Target, a bacterial addiction module toxin of the HicA family: MPKLPHISGREAVRALQKLGFEVARQKGSHIVMKRGSDGCVVPNHPEIKTGTLAGVLRQAGVSADEFIAAL

Starting nanobody, numbered sequentially along the chain: QVQLVESGGGLVQAGGSLRLSCAASGFTSSINNLHWYRQAPGKEREWVAAIRLIRGNAHYADSVKGRFTISRDNAKNTVYLQMNSLKPEDTAVYYCNVKDTEDVINPESYWGQGTQVTVSS

A model of the two together, with the target as the first chain:
């Protein structure tokens, strides 16, 4: 499993958009994203902890390799 | 400017098929996905299917899986929704939709005017 980068919430959202997700709504500092029945919640912070990013990807059903290729 | 025009709707008997088209123009590099939605009278707009414009990966609502197929003809800038085994509950106005994600958090959404699909029993 490749090592996840230290990135911003905006960078994570942009990569997920390239993978087919769309912003559904913003809930405080969190961005709710959907791709059909798949979904995830991205913290809109200047830097997301890698553990948090791993959780986002697991919720979305997206592998680390797939995500890193979309950066 | 982004423009979407749906066509192919009509009246069909239950069990029949229709193929909807979404003719697209004016897309930017920040538009990644195209969606089909539908809205029956008195109901909320419902997501139906989506396709990634570059890779062609498709995703479907559970209610249409196995019956509907979304596809793209890159040469004609057209996305299709093949609807088979149609049921009366598929009756709705069908819309195609894209989002321009230049503003990542607040994408601009574009909709076609819709095409009516009516499935009679």

Nobody measured binding here; the structures and the effects described are all output from a structure prediction model.

## Trial 1: N32Y and E108R

With N32Y and E108R, the binder was predicted to bind the target far more tightly. In CDR1, N32 had rested on target K18. Y32 covered R14, Q17 and K18 and hydrogen-bonded to R14, perhaps because tyrosine's larger aromatic side chain reached more of the surface. In CDR3, neither E108 nor R108 kept a lasting target contact, but T101 gained a hydrogen bond to R14, and I105 and N106 both engaged Q26. The pair was not separated, so both substitutions entered the new parent.

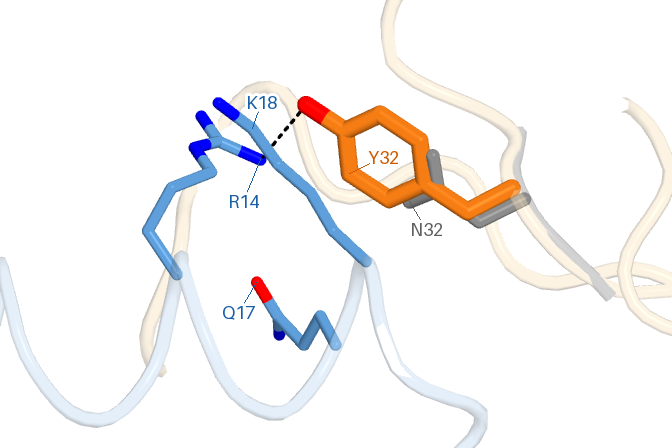
N32Y in close-up, with the old side chain gray, the new one orange and target residues R14, Q17 and K18 blue. Here and below, any dashes link polar atoms that lie close in one sampled model; the text follows the consensus of the predictions, so the two can differ.

## Trial 2: N33T and E102K

Summary for N33T and E102K: a predicted setback. The CDR1 residue N33 had hydrogen-bonded to the backbone of target Q17 and to E22, and had rested on G20. T33 bonded to the backbones of Q17 and K18 but lost E22, perhaps because threonine's shorter side chain reached less far. In CDR3, E102 had only grazed R14, and K102 touched nothing consistently. The pose also shifted: H35 lost its hydrogen bond to E22, and R52 lost its bond to K18's backbone, ending up near that lysine's like charge. The parent stayed Y32/R108.

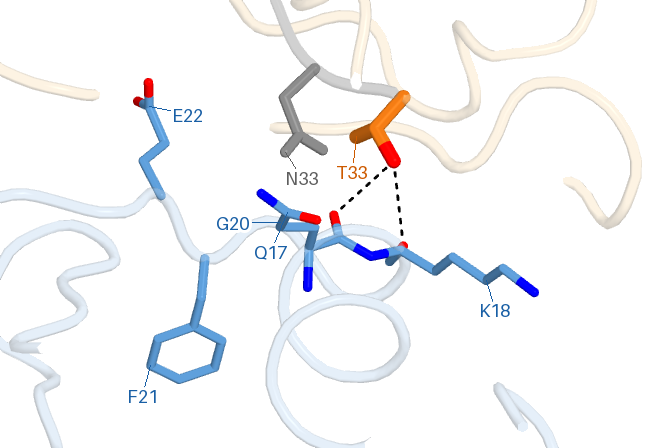
N33T in close-up, with target residues Q17, K18, G20, F21 and E22.

## Trial 3: N33T and K99N

Predicted affinity flag for N33T and K99N: far down. The first substitution repeated the CDR1 change just described; the second replaced a CDR3 lysine that had lain against target E22. The model could not settle on an arrangement for this mutant, so there were no new contacts to read. One plausible factor was charge: K99 was positive beside a negative glutamate, while asparagine is neutral. The parent was unchanged.

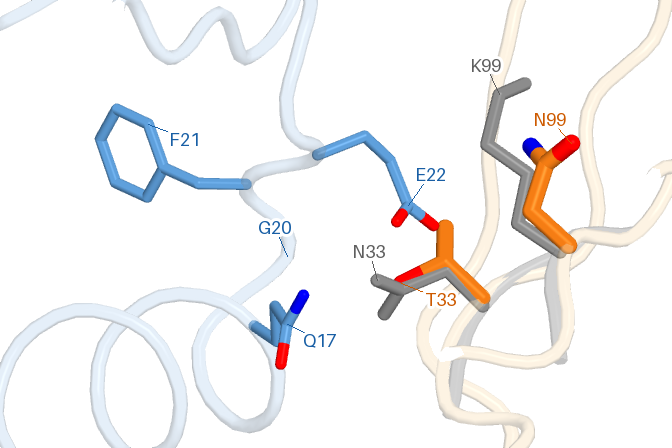
N33T and K99N, the mutant laid onto the earlier design's pose, with target residues Q17, G20, F21 and E22.

## Trial 4: Y32D and R52M

The entry for Y32D and R52M listed their predicted effect on binding as strongly unfavorable. D32 exchanged tyrosine's contacts for a salt bridge with target R14, still touching K18 but no longer Q17. In CDR2, R52 had hydrogen-bonded to K18's backbone and rested on L19 and G20; M52 kept only L19. Methionine's nonpolar side chain was poorly suited to replacing that hydrogen bond, which may have contributed. In CDR3, T101 lost its backbone bond to R14, and I105 lost R10. The parent kept Y32 and R52.

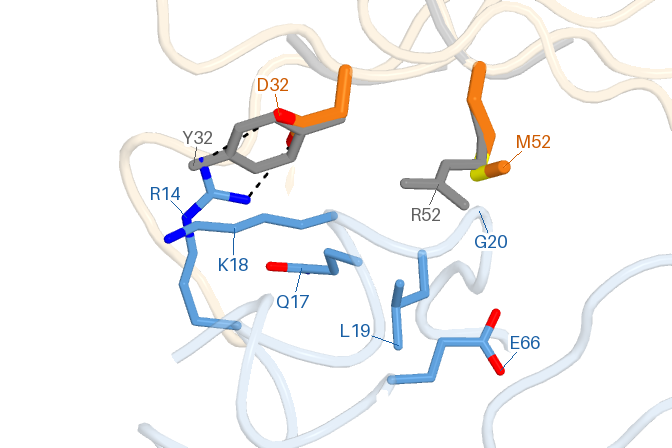
Y32D and R52M in close-up, with target residues R14, Q17, K18, L19, G20 and E66.

## Trial 5: Y32D and R52D

With Y32D and R52D, the binder was predicted to bind more tightly than the parent. D32 again formed a salt bridge with target R14, while D52 formed one with K18. The likely reason was charge: an acid at position 52 faced the lysine that R52 could only have repelled. The pose shifted, and N33 gave up Q17, G20 and E22 to lie against K18, joined there by H35; Y37 gained a hydrogen bond to E22. Since the previous mutant also carried D32, the gap between the two came from D52 versus M52. The new parent carried D32, D52 and R108.

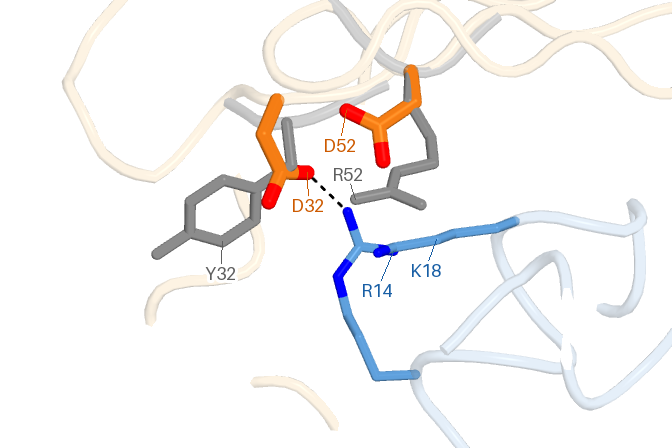
R52D and Y32D, the old binder laid onto the new pose, with target residues R14 and K18.

## Trial 6: A50D and D52E

Summary for A50D and D52E: a large predicted setback. Both positions lie in CDR2. A50 had merely brushed target K18, and D52 had held it in a salt bridge. No reliable pose emerged for the mutant, so the contacts could not explain the drop. Glutamate keeps aspartate's charge on a longer side chain, so charge alone may not have been enough here, though D50 could equally have been at fault. The parent stayed as it was.

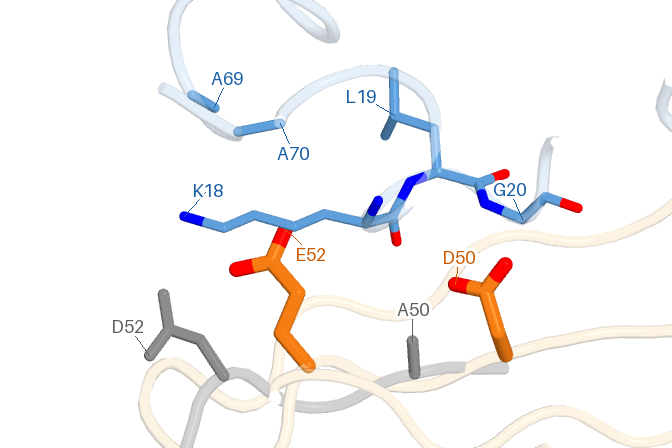
D52E and A50D in close-up, with target residues K18, L19, G20, A69 and A70.

## Trial 7: T101N and I105N

Predicted affinity flag for T101N and I105N: far down. In the parent's CDR3, T101 lay against target R14, and I105 against V13 and I31. The mutant's placement was too uncertain to show what replaced those contacts. Asparagine has no methyl group to offer the nonpolar V13 and I31, a possible cause, but the two substitutions were never separated. The parent held.

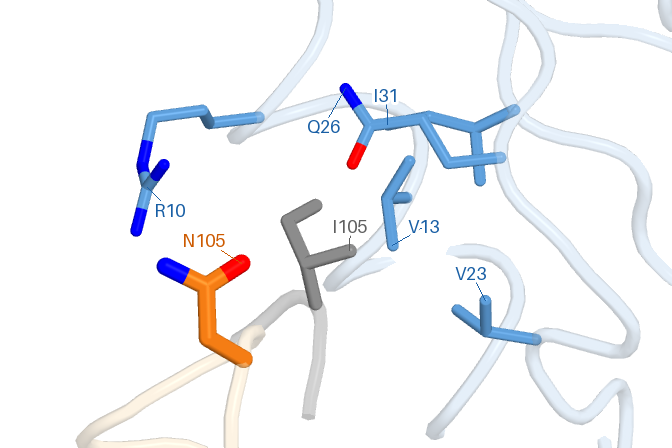
I105N, the mutant laid onto the earlier design's pose, with target residues R10, V13, V23, Q26 and I31.

## Trial 8: H59N and I105A

The entry for H59N and I105A listed their predicted effect on binding as strongly unfavorable. In CDR2, H59 had covered target L19, A69 and A70. N59 gained a hydrogen bond to K18's backbone but kept only L19, perhaps because its smaller side chain covered less. A105 reached Q26 and I31 but lost V13. Elsewhere, H35 left K18, W47 left R35 and K99 left E22. New contacts from Y37, R55 and V104 did not make up for this in the prediction. The parent remained.

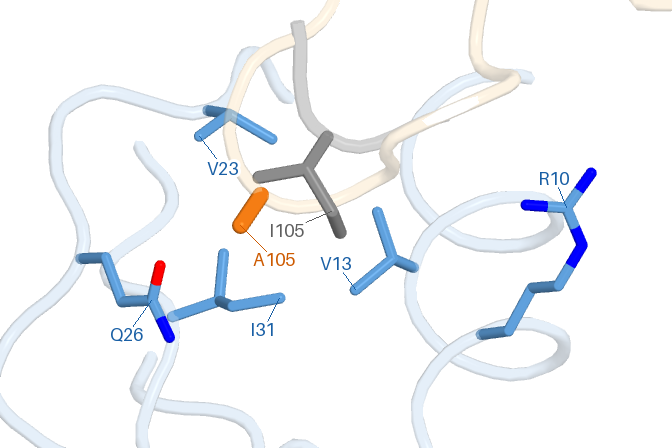
I105A in close-up, with target residues R10, V13, V23, Q26 and I31.

## Trial 9: N33D and D52S

With N33D and D52S, the binder was predicted to bind about as tightly as the parent. N33 had rested on target K18; D33 instead formed a salt bridge with R14. Meanwhile S52 made no lasting contact, so the salt bridge from D52 to K18 disappeared. One charge pair may have offset the other. With no predicted gain, neither substitution was carried forward.

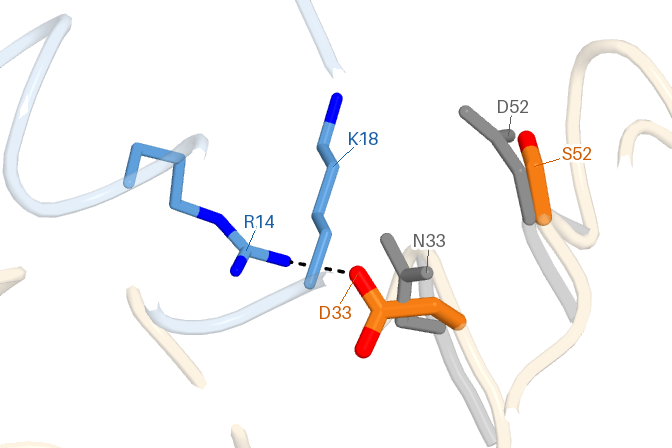
N33D and D52S in close-up, with target residues R14 and K18.

## Trial 10: D32S and D52S

Summary for D32S and D52S: a large predicted setback. S32 only skimmed target Q17 and K18, while S52 hydrogen-bonded to K18's backbone. Serine is uncharged, so the salt bridges to R14 and K18 both vanished, a likely reason for the fall. The pose shifted as well: N33 recovered Q17's backbone, G20 and E22, but N33 and H35 left K18, and Y37 lost its bond to E22. The parent kept both aspartates.

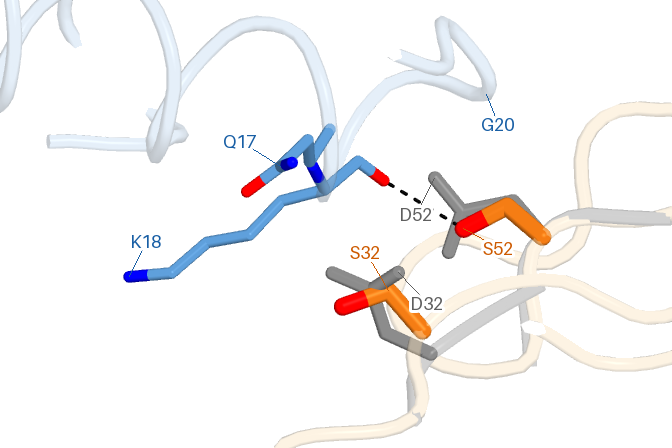
D52S and D32S, the old binder laid onto the new pose, with target residues Q17, K18 and G20.

## Trial 11: D32W and V104K

Predicted affinity flag for D32W and V104K: far down. D32 had paired with target R14. In CDR3, V104 had lain against V13 and R14, with its backbone hydrogen-bonded to Q17. The modelled complex was too unsettled to show new contacts. Lysine would have brought positive charge toward the already positive R14, a plausible problem, but losing D32 may have mattered as much. The parent was retained.

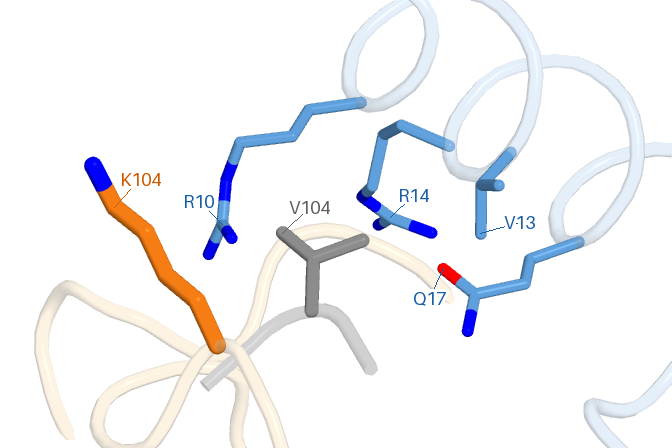
V104K, the mutant laid onto the earlier design's pose, with target residues R10, V13, R14 and Q17.

## Trial 12: A50N and D52S

The entry for A50N and D52S listed their predicted effect on binding as strongly unfavorable. N50 just grazed target G20 and R35, and S52 held nothing. In a shifted pose, N33 bonded to Q17's backbone and H35 engaged E22, but both left K18, and W47 left L19. D52S had come out level alongside N33D, which brought a new salt bridge; here no new charge pair replaced the lost one, which may explain the difference. The parent stood.

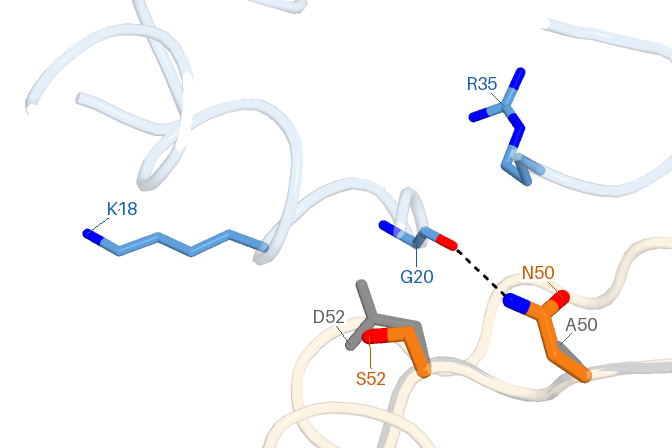
A50N and D52S, the old binder laid onto the new pose, with target residues K18, G20 and R35.

## Trial 13: N33D and I105T

With N33D and I105T, the binder was predicted to bind about as tightly as the parent. D33 again swapped contact with target K18 for a salt bridge with R14. T105 stayed against I31 but lost V13, as might be expected of a smaller, more polar side chain. The charge gain may have balanced that loss. The parent did not change.

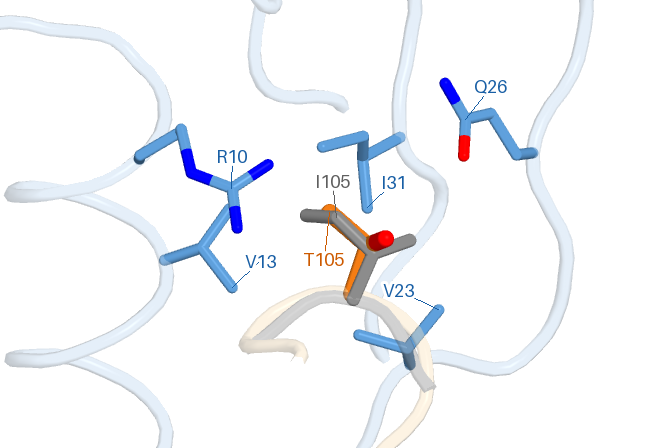
I105T in close-up, with target residues R10, V13, V23, Q26 and I31.

## Trial 14: N33R and P107Y

Summary for N33R and P107Y: a large predicted setback. N33 had rested on target K18, and P107, in CDR3, had barely met Q17. The model gave no dependable pose. Arginine would have placed positive charge near K18, so repulsion is a reasonable suspicion, though Y107's share is unknown. The parent carried on.

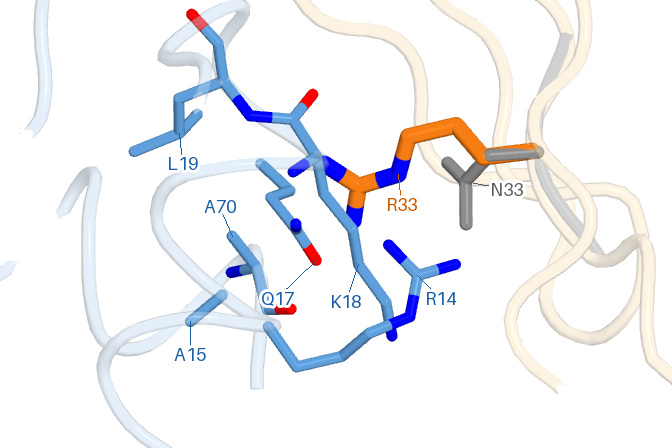
N33R, the mutant laid onto the earlier design's pose, with target residues R14, A15, Q17, K18, L19 and A70.

## Trial 15: H59D and I105V

Predicted affinity flag for H59D and I105V: far down. H59 had covered target L19, A69 and A70, while I105 had lain against V13 and I31. Again the binder's placement was unresolved. A charged aspartate suits a nonpolar patch poorly, which may have contributed; valine is a milder change from isoleucine, but its effect was not isolated. The parent was kept.

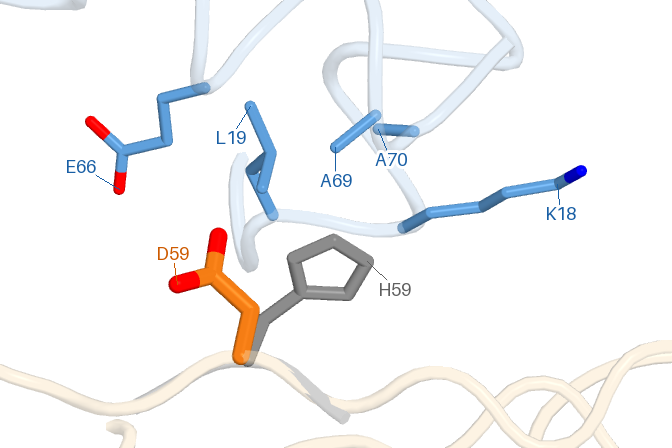
H59D, the mutant laid onto the earlier design's pose, with target residues K18, L19, E66, A69 and A70.

## Trial 16: D103G and V104I

The entry for D103G and V104I listed their predicted effect on binding as strongly unfavorable. In CDR3, D103 had slightly touched target R10, and G103 touched nothing. I104 exchanged V13 for R10 while keeping R14 and the backbone hydrogen bond to Q17. P107 even gained contact with Q17. These modest changes do not account for so large a drop. The parent persisted.

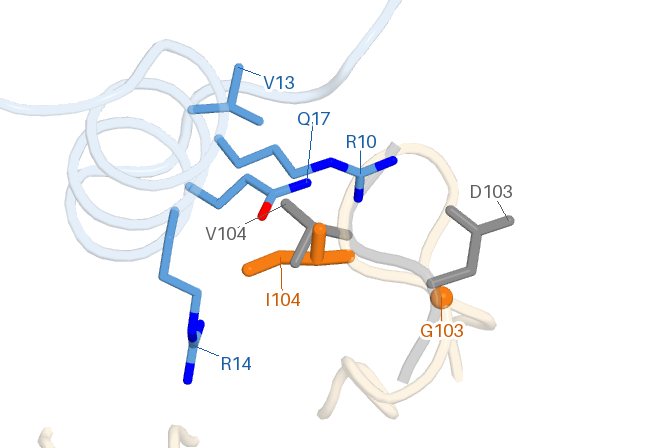
V104I and D103G in close-up, with target residues R10, V13, R14 and Q17.

## Trial 17: H59T and V104W

With H59T and V104W, the binder was predicted to bind far less tightly. T59 bonded to target K18's backbone and kept L19, but lost A69 and A70. W104 spread over R10, V13, I31 and N44 and kept its backbone bond to Q17, yet I105 lost V13. Tryptophan's bulk may have displaced its neighbor. The parent survived intact.

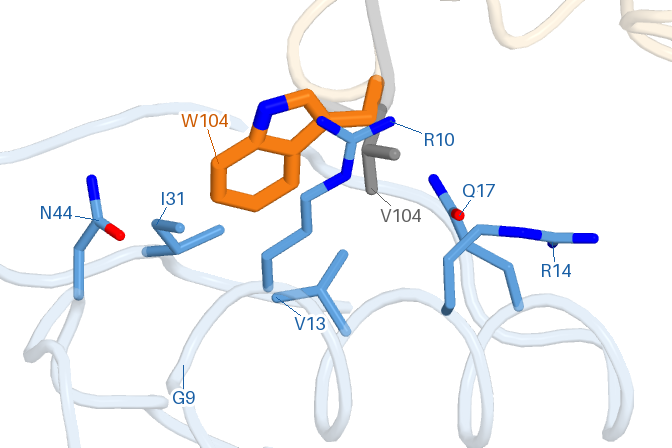
V104W in close-up, with target residues G9, R10, V13, R14, Q17, I31 and N44.

## Trial 18: N33W and K99H

Summary for N33W and K99H: a large predicted setback. W33 still lay against target K18, as N33 had. H99, however, lost both the contact and the salt bridge that K99 had made with E22. Histidine usually carries less positive charge than lysine, a likely factor, although W33 may also have contributed. The parent remained D32/D52/R108.

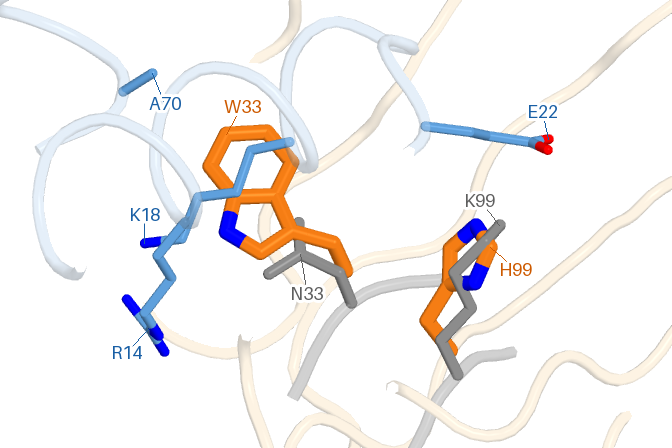
N33W and K99H in close-up, with target residues R14, K18, E22 and A70.

## What this target wants from a binder

The best predicted design was the mutant from trial 5, which differed from the start by N32D, R52D and E108R: QVQLVESGGGLVQAGGSLRLSCAASGFTSSIDNLHWYRQAPGKEREWVAAIDLIRGNAHYADSVKGRFTISRDNAKNTVYLQMNSLKPEDTAVYYCNVKDTEDVINPRSYWGQGTQVTVSS

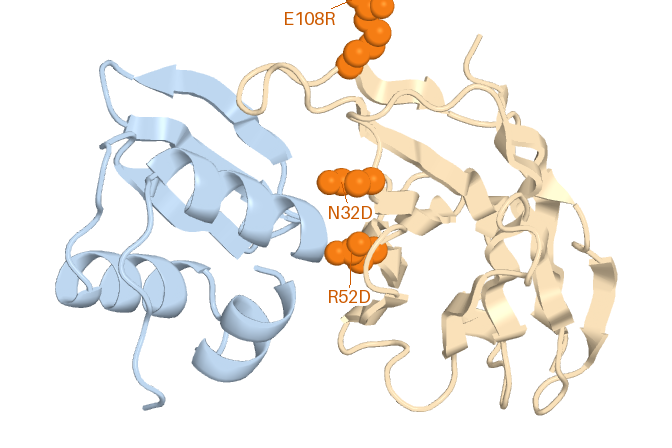
The whole final complex, with the target pale blue, the binder pale orange and the side chains that differ from the start shown as orange spheres.

The predictions favored matching the target's charges. Aspartates at binder positions 32 and 52 paired with target R14 and K18, and K99 paired with E22. At position 52, aspartate clearly outdid methionine when D32 was present in both mutants. Serine there held level only beside N33D, and glutamate failed alongside A50D. Both replacements of K99 accompanied large losses, but position 33 changed each time too. At position 33 itself, asparagine or aspartate looked acceptable, while arginine and tryptophan appeared only in mutants that fared far worse.

The nonpolar contacts also appeared to matter. H59 covered L19, A69 and A70, and every mutant that changed it dropped far, always with a second substitution present. V104 suited the V13 and R14 area; lysine, isoleucine and tryptophan all came with large losses, again in pairs. I105 lay against V13 and I31, and only threonine, paired with N33D, held level. W47 added contact with L19, G20 and R35, while R55 and N57 bonded to the backbones of L71 and A69; none of these three was varied.

For a new binder, then, the predictions favor acids facing R14 and K18, a lysine facing E22, and well-fitted side chains over the nonpolar patches. They advise against positive charge near R14 or K18, and against trading away H59, V104 or K99 without testing each change alone.